Interviewer: A phenylalanine on a strand, directly after an arginine and a methionine, gives this target a broad aromatic face amid polar neighbours. The protein is a deaminase from Thermomonosporaceae, and the binder is a nanobody. Here are both sequences, each numbered straight along its own chain.
Target: MEDAADGRTPPPEGNVVTADLKAGGVRGSFDVVAGEAARPAAPRFTVPERDAGHAEYLVLEAAAERIANRRAKGLLRMFSEYYPCASCRAVMQQFLRAYPRMSIELGYGRGEPEAFAPDPVNPRIELTPVEP
Starting nanobody: QVQLQESGGGLVQAGGSLRLSCAASGSISSNYLMGWYRQAPGKEREFVAAITKRGNPVYADSVKGRFTISRDNAKNTVYLQMNSLKPEDTAVYYCAVYLFGDSFSSYWGQGTQVTVSS

This is the structural model for those sequences.
Amino acid sequence: MEDAADGRTPPPEGNVVTADLKAGGVRGSFDVVAGEAARPAAPRFTVPERDAGHAEYLVLEAAAERIANRRAKGLLRMFSEYYPCASCRAVMQQFLRAYPRMSIELGYGRGEPEAFAPDPVNPRIELTPVEP
Amino acid sequence: QVQLQESGGGLVQAGGSLRLSCAASGSISSNYLMGWYRQAPGKEREFVAAITKRGNPVYADSVKGRFTISRDNAKNTVYLQMNSLKPEDTAVYYCAVYLFGDSFSSYWGQGTQVTVSS
């Protein structure tokens, strides 16, 4: 069995995540390449150390840094080149617990989500393939 | 809508170089990722390299160190410099853009053939 399908290994080197944040009146735009951004000194979310360099996680930390009002309503819209690993999808759940009026939409270009165990249902998370 | 035109493909001997270009026309006002995919006969299309709106490049492991992606904002053009070419690089190379505005969308070029002879 390939461990990468469950997200237990890092995504292939070079994964990139880009995102747009709308949270109340706050706007943000992010580009993160795996391994090129630093984890914040005071991280808000729990992720295994081996996954702390993942672009999806780092974008979620960066977005949370921009949102002062935990009751802000809005959307974090993300694109990831690869389907996010299990730990990064768990960070999305942590994000939405911290910001209960936010939603996440993530498009992915590659990966086979059917090869993974299903995540707990969260109506505020949508993961969508973006194919040619 | 976005239209993409690849150029620069051709036949080259192993160890040689080629430079691909992808010119984009139409409206690109939202955040994006633009880059290159390739497809060899009988194989699935695979990622090669991409560059973000801010200019951050990303590469597949198989081409890292040999290929360089860059862009010219004034011309809405992305380039792929391919050095130290190998027969395994033989494929049709497609330019693609992913747009992340109000909805996800992607656009693809027609492809340009790269053939690396041994």

Interviewer: So that phenylalanine is Phe79. What should a reader know before we change anything?

Designer: That everything here is computed, structures and outcomes alike; no effect has been checked at the bench. Each round tries a change on the best design so far, which I call the reference. For the starting nanobody, the model finds no placement on the target that it trusts, so its contacts can't be read yet.

Interviewer: Round one is p.Phe100Thr/p.Ser106Thr, both in CDR3. What do the old residues touch, and is the variant predicted to strengthen or weaken binding to the target?

Designer: We can't say what Phe100 and Ser106 touch, since the starting placement is unreliable. The variant is predicted to weaken binding, so the reference stays as it is. The new threonines have no trustworthy contacts either. One possible reason is that threonine is smaller than phenylalanine and not aromatic, but the two mutations come together and neither can be blamed alone.

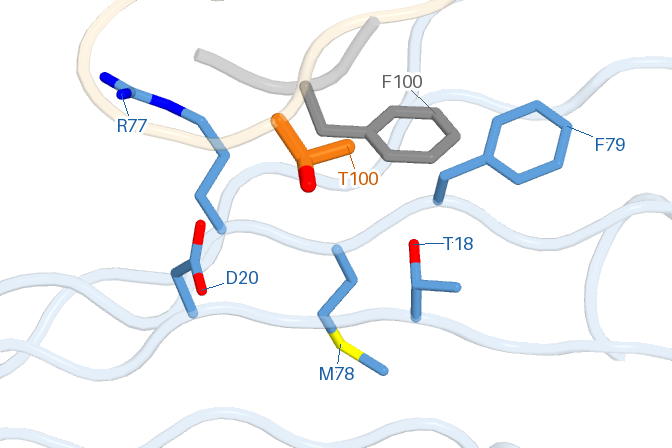
p.Phe100Thr in close-up, with the old side chain in gray, the new one in orange and the target's Thr18, Asp20, Arg77, Met78 and Phe79 in blue. These views use one predicted model apiece and draw its polar contacts as dashes; the text counts only contacts that most of the models share.

Interviewer: Round two is p.Ser105Ala, also in CDR3. It removes a hydroxyl. Does the variant lose affinity for the target?

Designer: Ser105 has no readable contact beforehand. As for affinity, no: it is predicted to be preserved, about level with the reference, which is therefore kept. Ala105 has no reliable contact to report, so the structure doesn't tell us why the hydroxyl seems dispensable here.

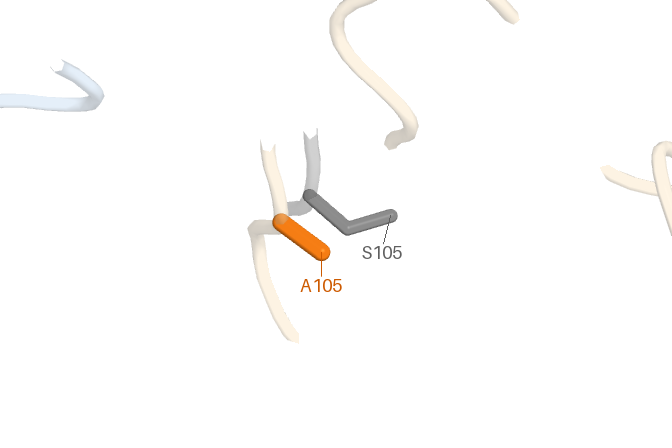
p.Ser105Ala in close-up, with no target residue near enough to be drawn.

Interviewer: Round three moves to CDR1 with p.Tyr32Asn, a large aromatic swapped for a small polar amide. In which direction does it push binding?

Designer: Tyr32 starts with no readable contact. The predicted push is upward, a plain improvement, and Asn32 joins the reference. Yet Asn32 itself makes no steady contact with the target. The contacts don't explain the gain, and I would leave it at that.

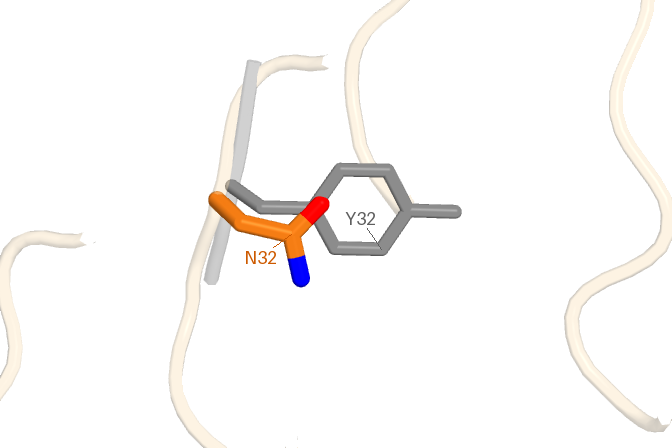
p.Tyr32Asn in close-up, with no target residue near enough to be drawn.

Interviewer: Round four is p.Leu33Tyr/p.Arg54Gly, one mutation in CDR1 and one in CDR2. What is there to lose, and is the variant predicted to strengthen or weaken binding?

Designer: In the reference, the binder's Leu33 rests against the target's Val16 and Phe79. Its Arg54 forms a salt bridge with the target's Asp31, lies against it, and hydrogen-bonds to the backbone of Ser29. The variant is predicted to weaken binding, by a large margin, and the reference stands. The model no longer finds a dependable placement. Glycine has no charge to offer Asp31, which probably matters, but this pair can't show how much of the damage comes from Tyr33.

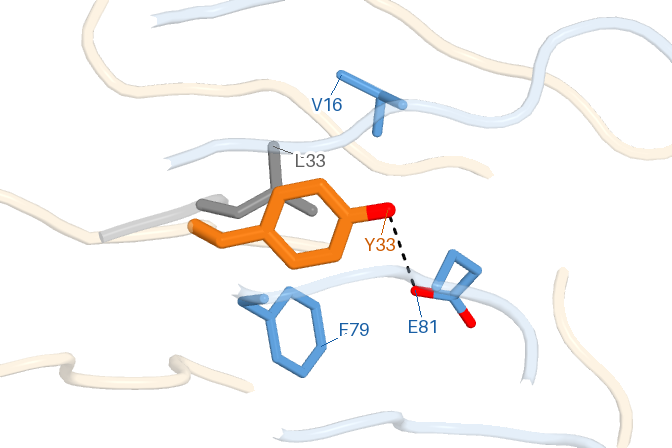
p.Leu33Tyr in close-up, with the target's Val16, Phe79 and Glu81.

Interviewer: Round five stays at that CDR1 position, alone this time: p.Leu33Asp. Does this variant lose affinity for the target?

Designer: Leu33 still has its apolar contacts with Val16 and Phe79. Yes, affinity is predicted to be lost, and heavily; the reference is unchanged. Asp33 comes with no trustworthy placement. The likely reason is that a charged carboxylate is a poor substitute for a greasy side chain beside a valine and a phenylalanine. With only one mutation, the effect belongs to position 33.

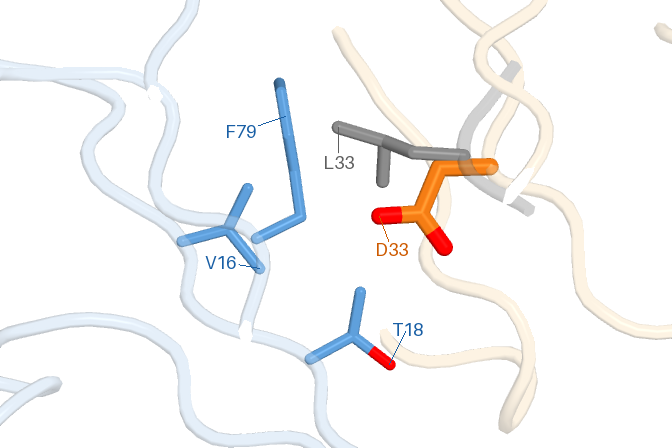
p.Leu33Asp in close-up, the variant laid onto the earlier design's pose, with the target's Val16, Thr18 and Phe79.

Interviewer: Round six is p.Tyr59Arg/p.Phe100Ile, in CDR2 and CDR3. In which direction does the pair push binding?

Designer: Tyr59 only grazes the target's Gly14, while Phe100 lies against Thr18 and Phe79. The predicted push is upward, and it is large. Both mutations enter the reference. Arg59 has no steady contact, and Ile100 keeps Phe79 but not Thr18. Elsewhere, the binder's Arg54 now also lies against the target's Phe30. Isoleucine is still apolar, which suits Phe79, but that explains a contact kept rather than a large gain. The two mutations can't be separated.

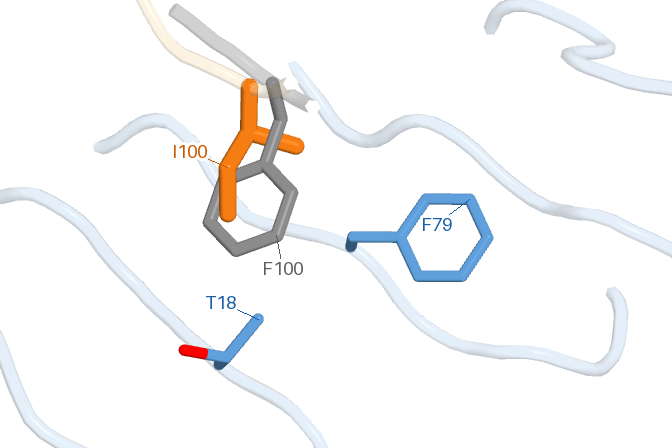
p.Phe100Ile in close-up, with the target's Thr18 and Phe79.

Interviewer: Round seven is p.Asn31Arg/p.Arg54Leu. An arginine arrives in CDR1 as another leaves CDR2. Is the variant predicted to strengthen or weaken binding?

Designer: Asn31 hydrogen-bonds to the target's Thr18 and Asp20 and lies against Asp20. Arg54 touches Ser29, Phe30 and Asp31, with its salt bridge to Asp31. The variant is predicted to weaken binding, again by a lot, so the reference holds. No reliable placement survives. Leucine can't form a salt bridge with Asp31, which is a reasonable suspicion, but Arg31 changes at the same time and may share the blame.

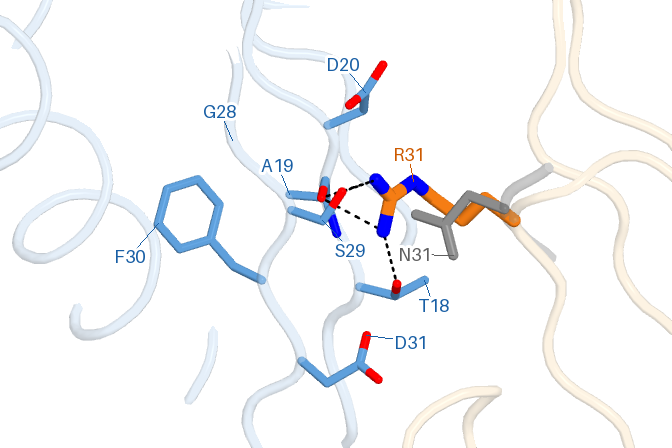
p.Asn31Arg in close-up, with the target's Thr18, Ala19, Asp20, Gly28, Ser29, Phe30 and Asp31.

Interviewer: Round eight is a gentle-looking one in CDR2: p.Lys53Arg, positive for positive. Does it lose affinity for the target?

Designer: Lys53 has no steady contact to begin with. Yes, affinity is predicted to be lost, and by a large amount; the reference stays. Arg53 brushes the target's Ser29 and Asp31, but its neighbours suffer: Arg54 loses Phe30, and Asn56 loses a hydrogen bond to Asp31. The charge is the same, so the larger arginine may be crowding better-placed residues.

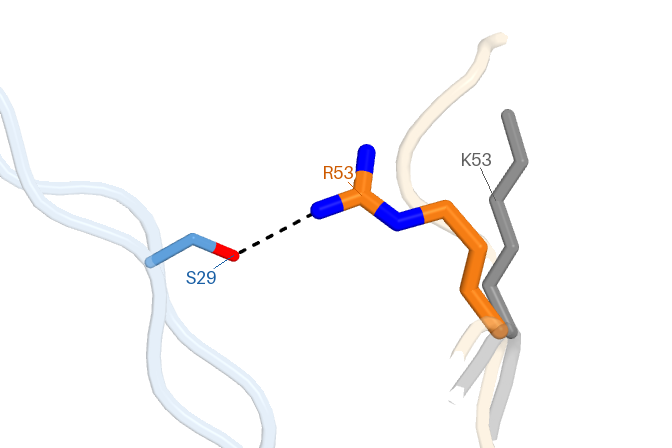
p.Lys53Arg in close-up, with the target's Ser29.

Interviewer: Round nine returns to the end of CDR3 with p.Ser106Val. In which direction does it push binding?

Designer: Ser106 makes only light contact with the target's Val130 and Glu131. The predicted push is downward, a plain loss, and the reference is kept. Val106 actually touches more, resting on Val130, Glu131 and Pro132. So the contacts don't explain the result; they only warn that a fuller contact isn't always a better one.

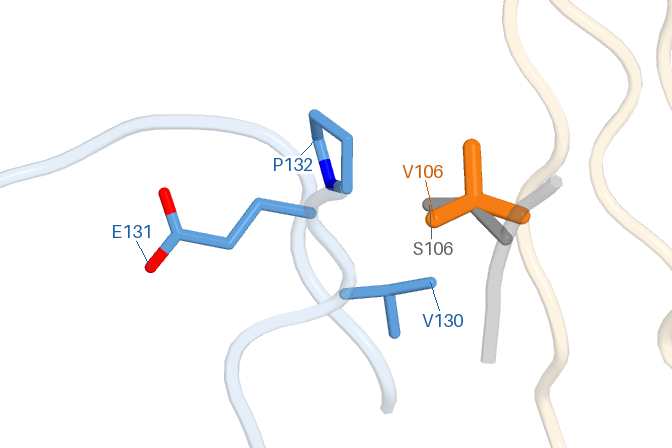
p.Ser106Val in close-up, with the target's Val130, Glu131 and Pro132.

Interviewer: Round ten is p.Gly101Ser, adding a small hydroxyl in CDR3. Is it predicted to strengthen or weaken binding?

Designer: Gly101 hydrogen-bonds through its backbone to the target's Arg77. The variant is predicted to strengthen binding, plainly, and Ser101 joins the reference. It keeps the backbone bond to Arg77 and adds a hydrogen bond to Asp20. Around it, Leu33 gains Thr18, Asn56 gains Val16, and the backbone of Ile100 also bonds to Arg77, while Val58 lets go of Val16. The likely reason is that serine has a polar side chain to offer Asp20 where glycine has none.

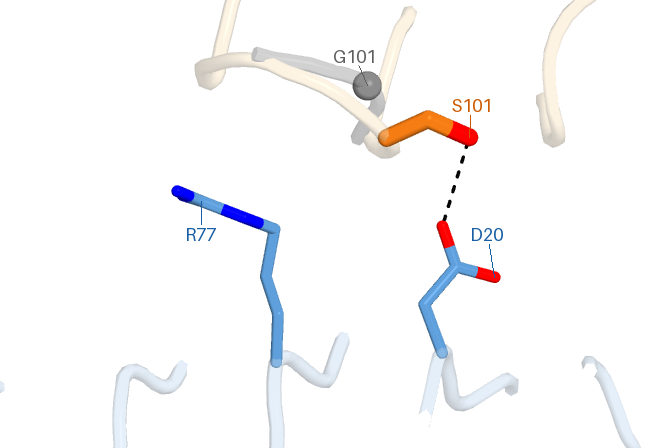
p.Gly101Ser in close-up, with the target's Asp20 and Arg77.

Interviewer: Round eleven is p.Ser106Ile, another apolar side chain at that CDR3 position. Does it lose affinity for the target?

Designer: In the current reference, Ser106 hydrogen-bonds to the backbone of the target's Glu131. Yes, affinity is predicted to be lost, this time heavily, so the reference remains. Ile106 just skims Val130 and Glu131, and the whole binder shifts. Tyr37 and Phe47 lose their contacts with Glu81, and Arg54 loses Phe30; new touches from Thr52 to Thr18 and Val58 to Val16 don't make up for it. Isoleucine can't make serine's hydrogen bond, which probably contributes.

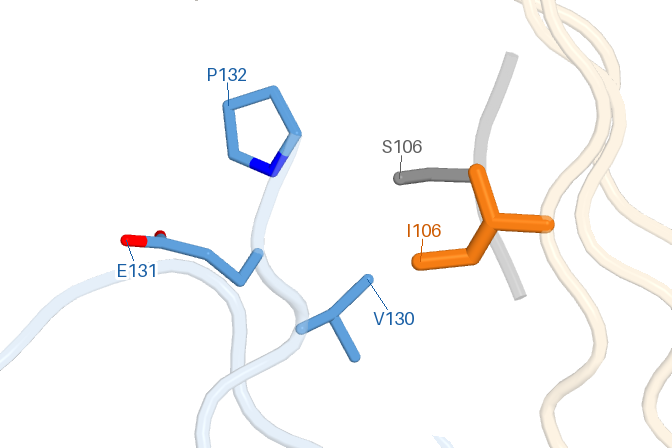
p.Ser106Ile in close-up, with the target's Val130, Glu131 and Pro132.

Interviewer: Round twelve is p.Thr52Leu in CDR2. In which direction does that push binding?

Designer: Thr52 hydrogen-bonds to the target's Asp31 and lies against it. The predicted push is downward, and far; the reference is untouched. The model loses its dependable placement. Leucine is apolar and can't hydrogen-bond to an acid, so it is probably a poor partner for Asp31.

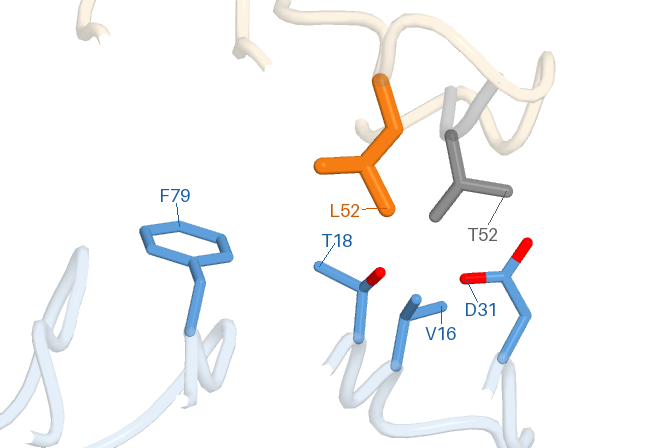
p.Thr52Leu in close-up, with the target's Val16, Thr18, Asp31 and Phe79.

Interviewer: Round thirteen is p.Leu33Arg/p.Phe104Tyr, in CDR1 and CDR3. Is the variant predicted to strengthen or weaken binding?

Designer: Leu33 rests on Thr18 and Phe79. Phe104 is deeply involved, touching Arg77, Met78, Glu105, Leu106, Gly107 and Val130. The variant is predicted to weaken binding, strongly, and the reference stays. That happens despite new bonds: Arg33 reaches Thr18 and the backbone of Val16, and Tyr104 keeps its packing while bonding to the backbone of Met78, Glu105, Leu106 and Gly107. Meanwhile Arg54 loses Ser29 and Phe30. Charge at position 33 may again be the trouble, but the pair doesn't prove it.

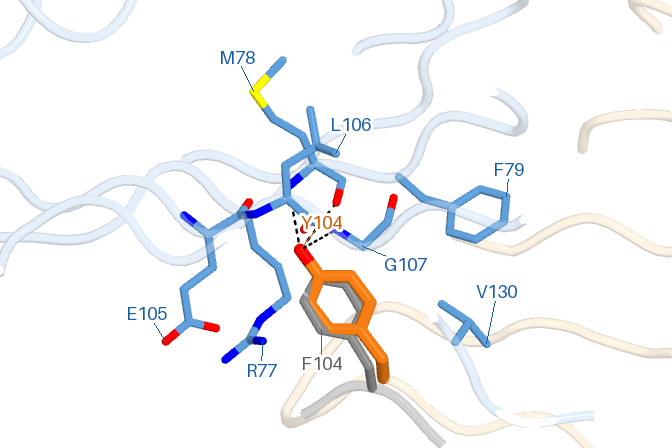
p.Phe104Tyr in close-up, with the target's Arg77, Met78, Phe79, Glu105, Leu106, Gly107 and Val130.

Interviewer: Round fourteen is p.Ser103Gly/p.Ser105Asn, both in CDR3. Does the variant lose affinity for the target?

Designer: The old serines do little: Ser103 brushes Arg77 and Ser105 brushes Val130. Yes, some affinity is predicted to be lost, plainly though not drastically, and the reference is kept. Gly103 still brushes Arg77, while Asn105 has no steady contact. Further away, Leu33 loses Thr18, and Tyr37 and Phe47 lose Glu81. Those losses fit the result, but nothing shows which mutation causes them.

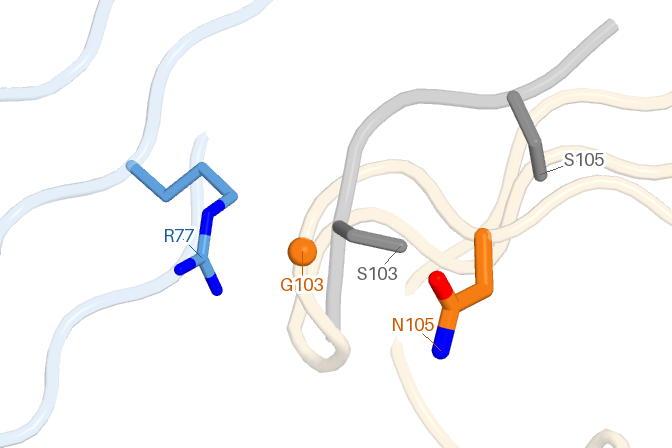
p.Ser103Gly and p.Ser105Asn in close-up, with the target's Arg77.

Interviewer: Round fifteen is p.Asp102Thr/p.Phe104Asp. In which direction does it push binding?

Designer: Asp102 hydrogen-bonds through its backbone to Arg77, and Phe104 has the broad set of contacts we just described. The predicted push is downward, by a large margin, so the reference stands. Thr102 merely brushes Arg77, and Asp104 has no steady contact at all. A small charged side chain can't replace an aromatic ring against Met78, Leu106 and Val130, which is probably part of the story, though Thr102 may contribute.

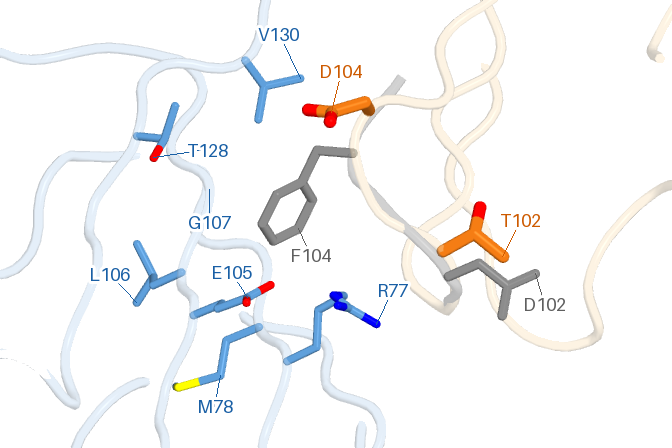
p.Asp102Thr and p.Phe104Asp in close-up, with the target's Arg77, Met78, Glu105, Leu106, Gly107, Thr128 and Val130.

Interviewer: Which design comes out on top, then?

Designer: The reference as it stands after p.Gly101Ser. It carries Asn32, Arg59, Ile100 and Ser101, and is predicted to bind far better than the starting nanobody, with an interface the model now trusts.
Best design: QVQLQESGGGLVQAGGSLRLSCAASGSISSNNLMGWYRQAPGKEREFVAAITKRGNPVRADSVKGRFTISRDNAKNTVYLQMNSLKPEDTAVYYCAVYLISDSFSSYWGQGTQVTVSS

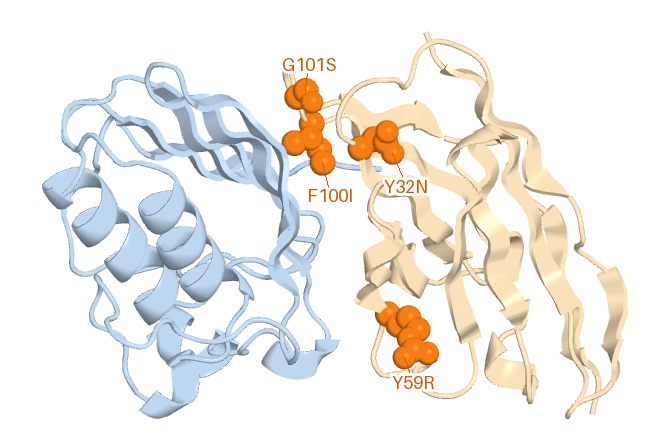
The whole final complex, with the target in pale blue, the binder in pale orange and the side chains that differ from the start as orange spheres.

Interviewer: What does this target want from a binder?

Designer: The predictions favor three kinds of match. The first is apolar: Leu33 against Thr18 and Phe79, Ile100 against Phe79, and an aromatic Phe104 in the pocket of contacts from Arg77 to Val130. Aspartate at 33 is clearly disfavored; the evidence at 100 and 104 comes only from paired mutations.

The second is an answer to the target's acids. Thr52 and Arg54 meet Asp31, while Asn31 and Ser101 meet Asp20. Leucine at 52 is disfavored, and serine at 101 is preferred to glycine. Losing Arg54 coincides with large predicted losses twice, but always with a partner mutation.

The third is a small polar residue at 106, where serine bonds to the backbone of Glu131. Valine and isoleucine both do worse there; threonine is tried only alongside another change.

Interviewer: And what should a designer avoid?

Designer: Judging a mutation by its own contacts alone. Arg53 gains a touch and Val106 gains several, yet both are predicted to bind less well. The predictions favor keeping Lys53, and they favor leaving the neighbours of Arg54 and Asn56 undisturbed. Tyr37, Arg45, Phe47, Tyr98 and Trp108 also touch the target in the final model, but no round changes them, so their importance remains an open question.